# A minibinder against prefoldin subunit 2

The binder covered an exposed β-strand edge on prefoldin subunit 2 from Nephilidae, along with the adjoining loops and a partly hydrophobic surface on the neighbouring helices. All structures and binding effects described here were computed, not measured.

Target sequence: MSEPTAQGKKFFQHSRQEIMKKFEKLRQSQRRLYADLANLEIQLQEHREVIRTLKSCNPSQKCFHSLSDILMGRNVQDMFPILLKEKDTLEKRLENLRKRIDEKSREVQDFQSTYNIRVISEQQT

Starting binder: SPPPSSLLHFFLPNGIILVLPDTDDIDEEIRQTREALAIVERRHAELVRAAAEAGGDDPELARQIRQTAQFIRNLRQELAELEEQRRRQ

In silico complex, binder last:
């Protein structure tokens, strides 16, 4: 007895095809997390570079800035608390994201093991 | 080669920083403020073009466009105040 209709095939093929669809969604989620990590690392590096550069400036030097609702008339010295707070926020987000990546990577690996899925990665040789 | 008078500045996702050298000269202060305004106007135009290329539905670009527009208005007011101060000297 063959599979009935294409519609019936769709509803009753949750075994292997649905497993592979779920695996691909896991891999997509993993790739998004790594993209988010790359973006946060760039933002954090930018903040570190700004802080380093401003440390070499005269603290009383005039700044115009638009980092929140604070505009103009501030000096370099007043920028540091704002920048350091943002840097700390980015560092905490990065730490949390790294934990989420580790968890997702274990989830992917466990799924591969459970359903005997071979990762296509020919650059490993 | 690029002009040597370009202000030290940084574009960050959460805003813009422009650092102005110290001066007691109101004419130089006006010049630096005009340069600061030009830098932010160029950034604003770049963000507007990027939003148009992205189809206009990027909320982060929309936020940055509004932020830079407000920064431009504040810099124009600062410039006007400096020019009035010079006039009174």
């Amino acid at each position: 007895m063959s599979e009935p209709t294409a519609q019936g095939k769709k509803f009753f093929q949750h075994s292997r095809q649905e497993i592979m669809k779920k695996f691909e969604k896991l891999r997509q989620s993993q790739r998004r997390l790594y993209a988010d990590l790359a973006n946060l690392e760039i933002q954090l590096q930018e903040h570190r570079e700004v802080i380093r550069t401003l440390k070499s400036c005269n603290p009383s030097q005039k700044c115009f800035h638009s980092l929140s609702d604070i505009l103009m008339g501030r000096n370099v010295q007043d920028m540091f608390p704002i920048l350091l707070k943002e840097k700390d926020t980015l560092e905490k987000r990065l730490e949390n994201l790294r934990k989420r990546i580790d968890e997702k990577s274990r989830e992917v690996q466990d799924f591969q093991s459970t359903y005997n899925i071979r990762v296509i990665s020919e650059q490993q040789t | 080669s690029p002009p040597p008078s370009s202000l030290l500045h940084f574009f960050l996702p959460n805003g813009i920083i422009l650092v102005l050298p110290d001066t007691d000269d109101i004419d130089e202060e006006i010049r630096q403020t005009r340069e600061a305004l030009a830098i932010v106007e160029r950034r604003h135009a770049e963000l507007v073009r990027a939003a148009a290329e992205a189809g206009g539905d990027d909320p982060e670009l929309a936020r940055q466009i509004r932020q830079t527009a407000q920064f431009i208005r504040n810099l124009r007011q600062e410039l006007a105040e400096l020019e009035e101060q010079r006039r009174r000297q």

The binder's second strand and the loop after it paired with the backbone of target Lys62, Phe64 and Ser66. Its first strand lay against the target helix bearing Glu46 and Val50, while its two helices gathered around target Phe64.

## Variant 1

Leu18Val, Pro21Ala and Asn74Asp came together. In the starting binder, second-strand Leu18 lay against target Phe64, loop residue Pro21 grazed target Gln61, and second-helix Asn74 met target Met72. The predicted effect was a probable improvement, and all three were carried forward.

Val18 kept the backbone hydrogen bond to target Phe64 without the side-chain packing, Ala21 made no lasting contact, and Asp74 still met target Met72. These contacts did not explain the gain.

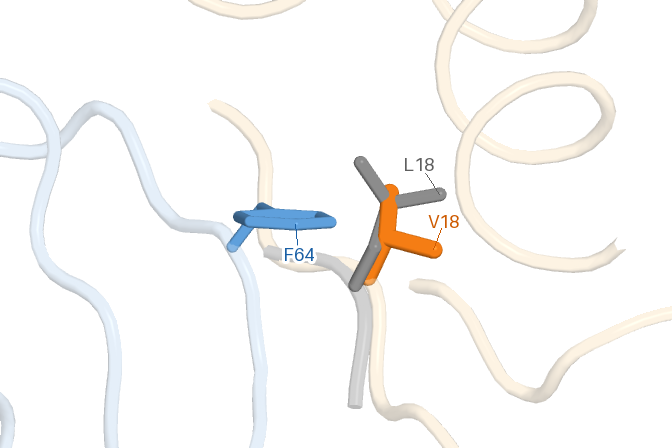
Leu18Val beside target Phe64, with the old side chain gray, the new one orange and the target's residues blue. Throughout, dashed lines are the polar contacts of just the one model drawn; a bond that most other predictions lack is treated as absent in the text.

## Variant 2

Ala36Leu enlarged a first-helix residue that rested on target Phe64. With this replacement, the binder was predicted to bind less readily than the best design so far.

Leu36 made no stable target contact, and binder Thr33 also left target Phe64, although binder Val18 gained contact with it. Leucine probably did not fit the space that suited a methyl group.

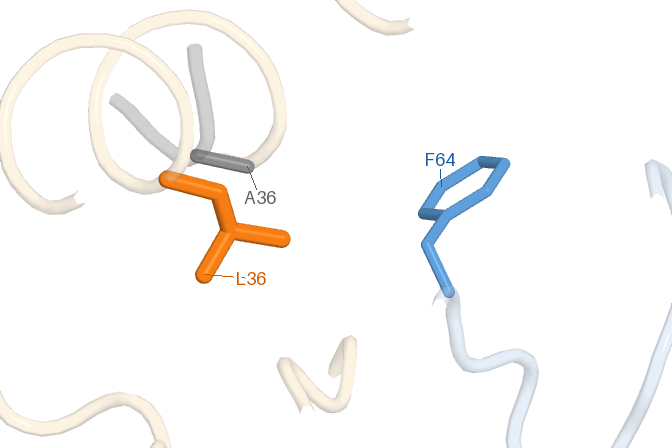
Ala36Leu beside target Phe64.

## Variant 3

Leu8Asp, Phe10Val and Leu75Thr altered three hydrophobic residues. Loop residue Leu8 had brushed target Thr53, first-strand Phe10 had covered target Val50, Thr53 and Leu54, and second-helix Leu75 had touched target Phe64 and Met72. Owing to these replacements, the modelled complex weakened greatly.

The binder could no longer be placed reliably on the target. Stripping nonpolar surface from two patches at once was a plausible cause, though no single replacement could be blamed.

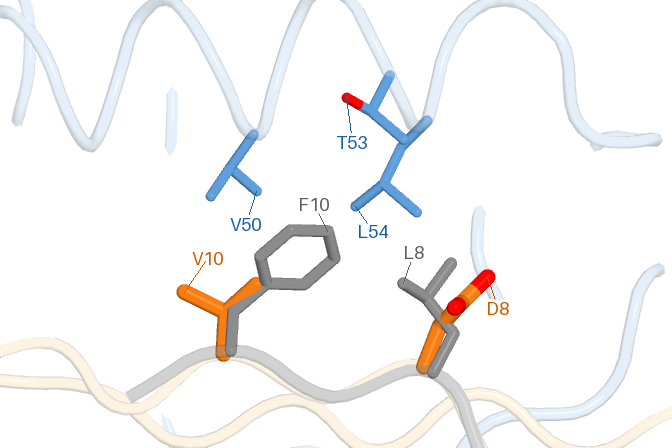
Phe10Val and Leu8Asp, superimposed on the earlier design's pose, with target Val50, Thr53 and Leu54.

## Variant 4

Glu29Gly, Gln67Ala and Asp74Gly trimmed helical residues that had, respectively, formed a salt bridge with target Lys62, hydrogen-bonded to the backbone of target Ser66 and touched target Met72. The combination was expected to weaken binding.

Both polar links disappeared, and Gly74 only skimmed target Leu71. Those losses may have mattered, as may the flexibility that glycine brings to a helix.

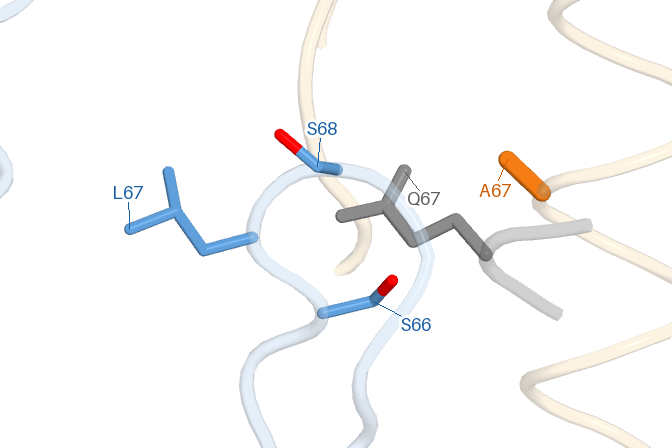
Gln67Ala with target Ser66, Leu67 and Ser68.

## Variant 5

Asn14Pro, Ile16Val and Leu20Phe fell in and around the second strand. Asn14 had lightly touched target His47, Ser66, Leu67 and Glu86; Ile16 had paired with target Ser66; and Leu20 had lain along target Lys62, Cys63 and Phe64. The prediction was a probable impairment.

The strand pairing survived and Pro14 met target Leu67, but Phe20 missed target Cys63. Binder Thr33, Gln67 and Phe71 also lost contacts, suggesting that the helices sat less well.

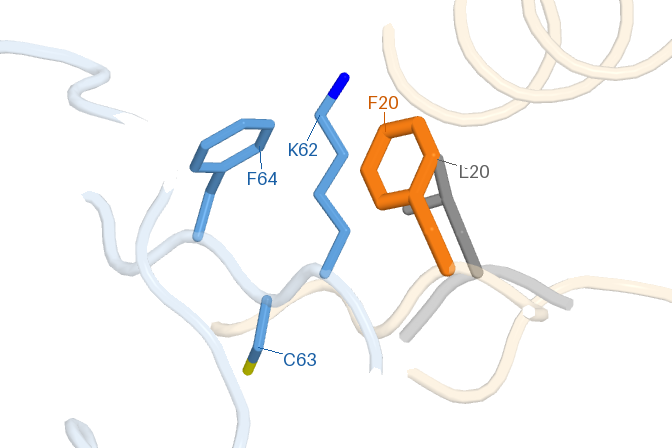
Leu20Phe with target Lys62, Cys63 and Phe64.

## Variant 6

Asn14Tyr, Asp22Asn and Leu75Arg changed two loop residues, lying loosely near target His47 and Gln61 respectively, and the leucine against target Phe64 and Met72. So altered, the binder was predicted to bind about as before, and the variant was not kept.

Tyr14 hydrogen-bonded to target His47 and reached target Leu67, Ile82, Leu83 and Glu86, while Asn22 bonded to the target backbone. These gains may have been offset by Arg75 approaching the like-charged target Arg74, and by polar links lost from binder Glu29 and Gln67.

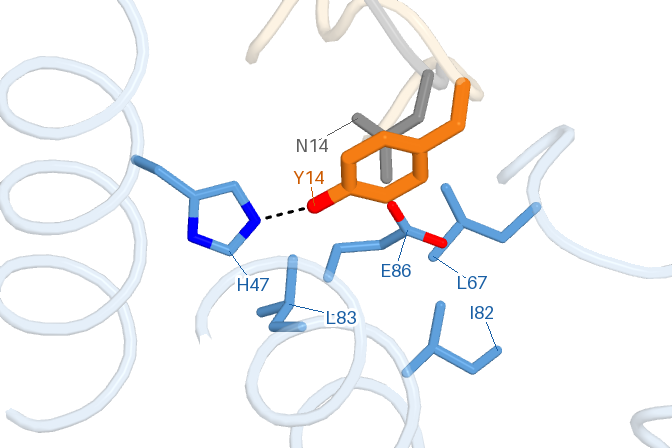
Asn14Tyr among target His47, Leu67, Ile82, Leu83 and Glu86.

## Variant 7

Leu20Asp put a carboxylate in the loop after the second strand, where leucine had contacted target Lys62, Cys63 and Phe64. Owing to this replacement, the computed complex weakened.

Asp20 retained the backbone hydrogen bonds but no longer touched target Cys63. Even with a lysine nearby, partly burying a charge beside an aromatic ring was probably a poor exchange for leucine's hydrophobic fit.

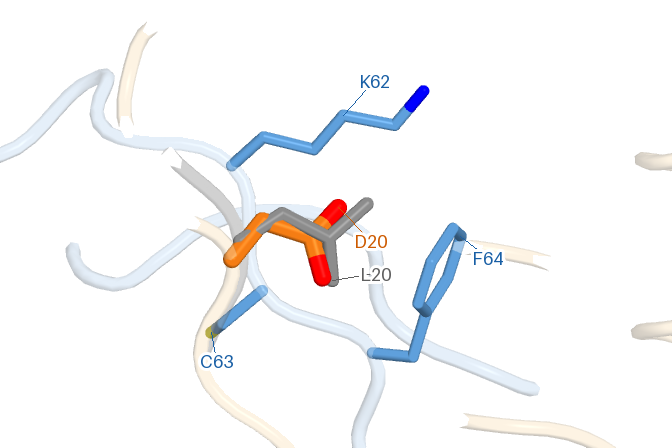
Leu20Asp with target Lys62, Cys63 and Phe64.

## Variant 8

Leu12Trp enlarged a first-strand residue that leaned on target His47. It was expected to weaken binding.

Trp12 spread across target Glu46, Val50, Leu67 and Leu83, but binder Ile17, Val19 and Phe71 each gave up a contact. The indole seemed to make room for itself at the expense of the wider interface.

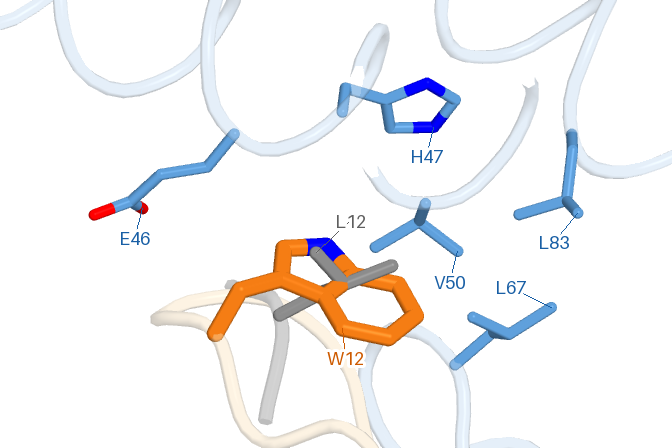
Leu12Trp among target Glu46, His47, Val50, Leu67 and Leu83.

## Variant 9

Pro13Thr changed the loop between the binder's strands, where proline had rested against target Gln43. The computed result was a probable improvement, and this became the best design so far.

Thr13 kept that contact and hydrogen-bonded to target Glu46 through both backbone and side chain. Proline has neither an amide hydrogen nor a hydroxyl, so offering these donors to the carboxylate likely explained the gain.

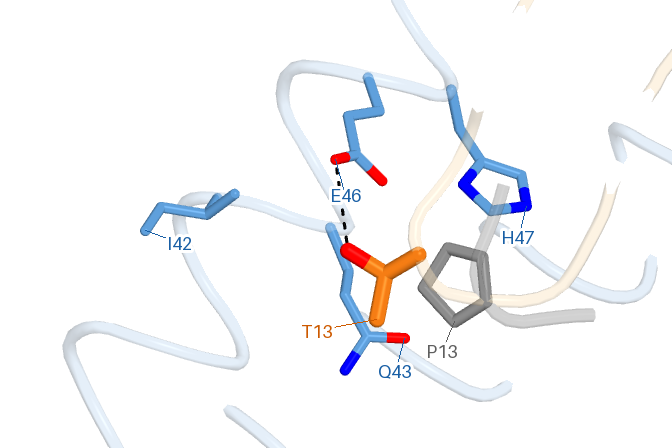
Pro13Thr with target Ile42, Gln43, Glu46 and His47.

## Variant 10

Thr13Pro and Val18Leu restored two starting residues, alongside Leu20Phe. Thr13 had bonded to target Glu46, Val18 had paired with target Phe64, and Leu20 had lain against target Lys62 and Phe64. Carrying all three, the binder was predicted to bind far less readily.

The bonds to target Glu46 vanished. Leu18 regained packing against target Phe64, while binder Thr33 lost it. Crowding by two larger side chains may have compounded the missing hydrogen bonds.

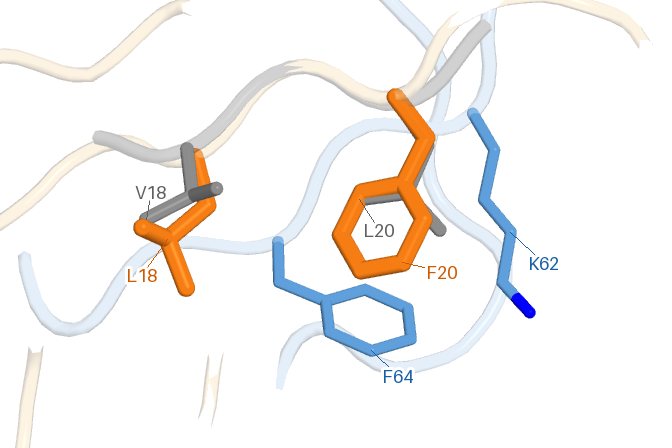
Leu20Phe and Val18Leu with target Lys62 and Phe64.

## Variant 11

Leu8Ala, Asn14Glu and Leu20Arg all lay in loops. In the best design so far, Leu8 touched target Thr53, Asn14 hydrogen-bonded to target Glu86, and Leu20 met target Lys62 and Phe64. With these replacements, the modelled complex weakened sharply.

Ala8 lost contact, whereas Arg20 preserved the backbone pairing. Glu14 bonded to target His47 but sat near target Glu86, and binder Thr13 exchanged its bonds to target Glu46 for one to target Gln43. Repulsion between the carboxylates may have helped to unsettle this loop.

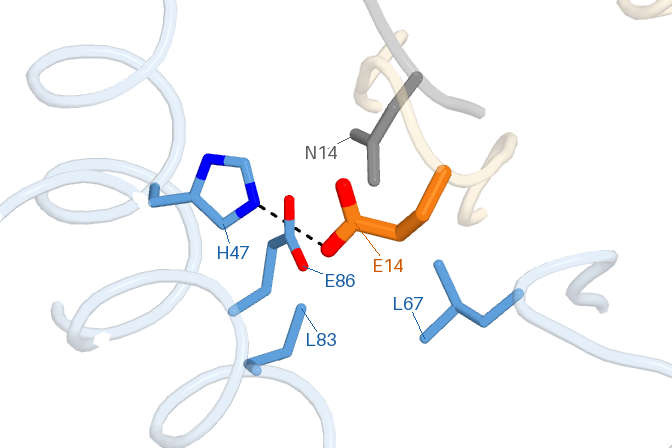
Asn14Glu among target His47, Leu67, Leu83 and Glu86.

## Variant 12

Leu20Trp, Glu29Asp and Leu75Tyr changed two leucines touching target Phe64 and the glutamate paired with target Lys62. Together they were expected to weaken binding.

Trp20 held the backbone bonds and added target Cys63, but Asp29 and Tyr75 only grazed target Lys62. Neither binder Thr33 nor Tyr75 now lay against target Phe64, so poorer enclosure of that ring was a possible cause.

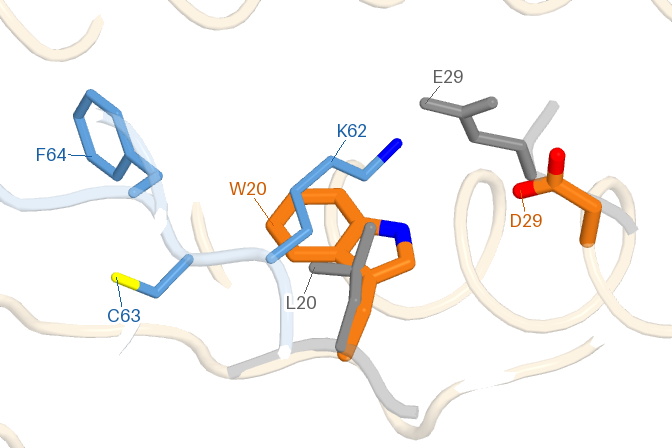
Leu20Trp and Glu29Asp with target Lys62, Cys63 and Phe64.

## Variant 13

Phe71Tyr added a hydroxyl to the second-helix ring lying over target Phe64, His65 and Ser66. The predicted effect on binding was a probable impairment.

Tyr71 kept those contacts, reached target Leu71 and hydrogen-bonded to the backbone of target Phe64. The contacts alone did not explain the result; perhaps removing the hydroxyl from water cost more than its new bond returned.

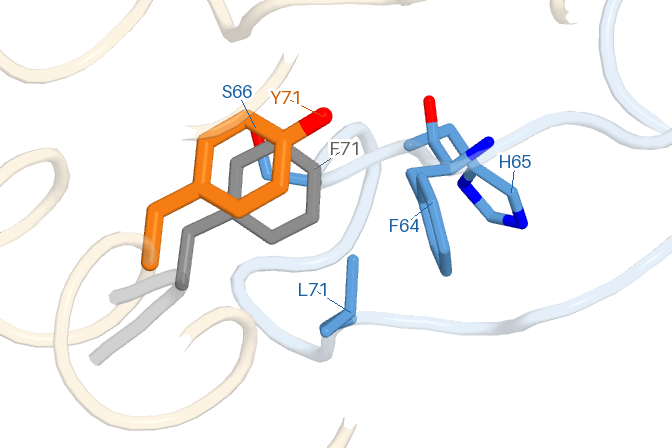
Phe71Tyr with target Phe64, His65, Ser66 and Leu71.

## Variant 14

Glu29Leu placed a nonpolar side chain where the first helix had formed a salt bridge with target Lys62. The binder was predicted to bind much as before, and the replacement was not carried forward.

Leu29 scarcely reached the lysine. The bridge therefore seemed dispensable, perhaps because binder Glu78 also paired with target Lys62.

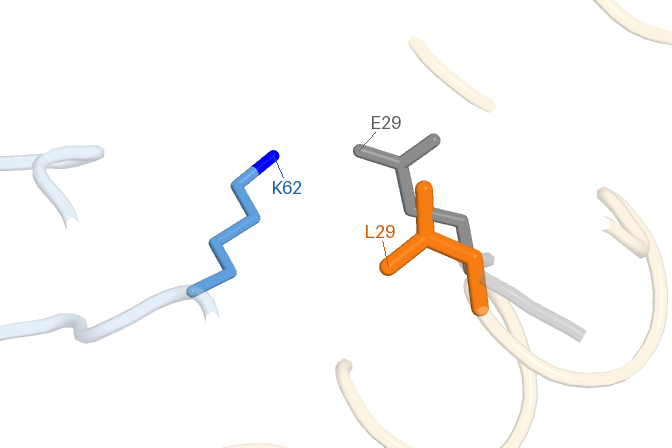
Glu29Leu beside target Lys62.

## Variant 15

Ile16Arg changed a second-strand residue whose backbone hydrogen-bonded to target Ser66. Owing to this replacement alone, the computed complex weakened greatly.

Arg16 kept the backbone bonds, but binder Gln67 lost both its hydrogen bond and its packing with target Ser66. The long, charged side chain may have disturbed how the second helix sat against the strand.

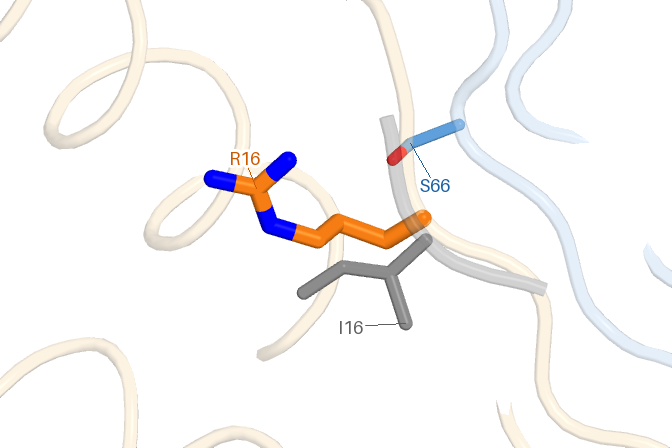
Ile16Arg beside target Ser66.

## Variant 16

Val18Tyr introduced an aromatic ring where the second strand paired with the backbone of target Phe64. It was expected to weaken binding severely.

Tyr18 kept the pairing and added side-chain contact there, yet binder Phe10, Leu12 and Asn14 lost their holds on target Leu54, Val50 and Glu86, respectively. Bulk here probably shifted the whole hairpin, consistent with the less favourable predictions for designs carrying Leu18.

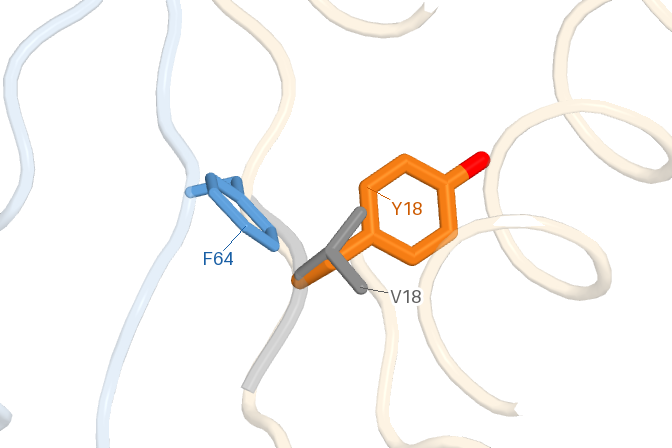
Val18Tyr beside target Phe64.

## Variant 17

Gln67Tyr replaced the second-helix glutamine that lay against target Ser66 and hydrogen-bonded to its backbone. The prediction was a probable impairment.

Tyr67 made only glancing contact with the serine, and binder Asn14 lost its bond to target Glu86. A rigid ring presumably could not position a polar group as the flexible glutamine had.

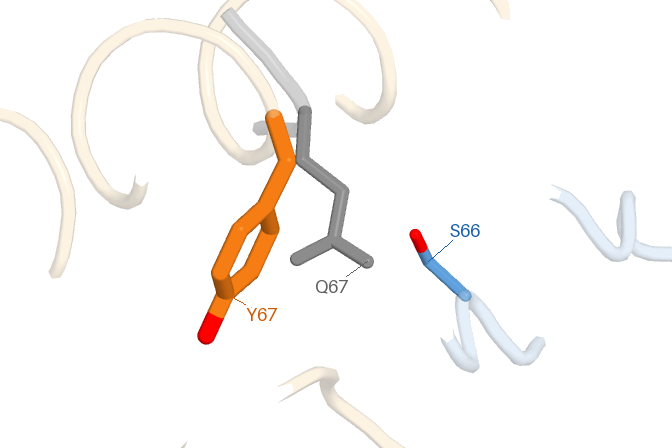
Gln67Tyr beside target Ser66.

## Variant 18

Asn14His changed the hairpin-loop residue that hydrogen-bonded to target Glu86. With histidine there, the binder was predicted to bind less readily.

His14 lost that bond and merely brushed target Gln43, Ser66 and Leu67, while binder Phe10 slipped off target Leu54. Asparagine's compact amide probably suited the turn better.

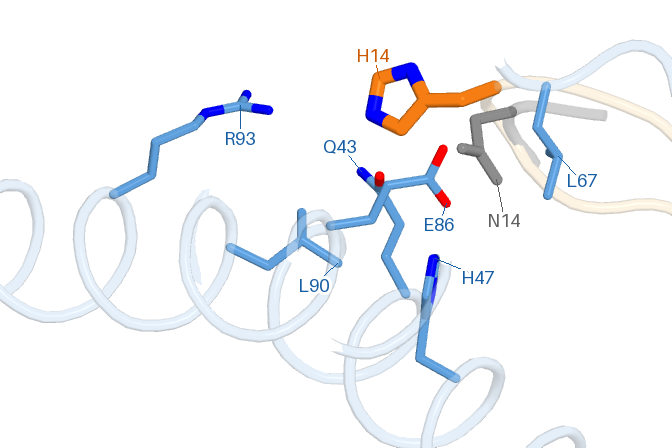
Asn14His with target Gln43, His47, Leu67, Glu86, Leu90 and Arg93.

## The resulting design

The best design overall was variant 9, carrying Pro13Thr, Leu18Val, Pro21Ala and Asn74Asp. Its interface was modelled with confidence, and its predicted binding was far better than that of the starting binder.

Final sequence: SPPPSSLLHFFLTNGIIVVLADTDDIDEEIRQTREALAIVERRHAELVRAAAEAGGDDPELARQIRQTAQFIRDLRQELAELEEQRRRQ

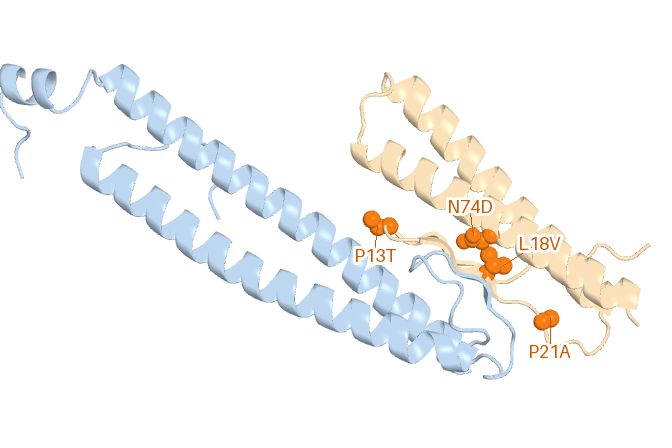
The final complex, with the target pale blue, the binder pale orange and side chains that differ from the start as orange spheres.

## What this target wants from a binder

The predictions favoured backbone pairing from binder positions 16, 18 and 20 to target Ser66, Phe64 and Lys62, supported by aliphatic side chains: isoleucine, a compact valine and leucine, respectively. Around target Phe64, they preferred a small Ala36 and a hydroxyl-free Phe71 on the binder. Binder Phe10 and Leu12 covered the helical patch at target Val50, although Phe10, like Leu8 and Leu75, was never replaced alone.

Among polar contacts, the predictions favoured hydrogen-bond donors of suitable reach: binder Thr13 for target Glu46, Asn14 for target Glu86 and Gln67 for the backbone of target Ser66. The salt bridge from binder Glu29 appeared optional.

They disfavoured charge at binder positions 16 and 20, and added bulk at 12, 18, 36 and 67. Larger side chains often gained contacts of their own while their neighbours lost theirs, and predicted binding usually suffered.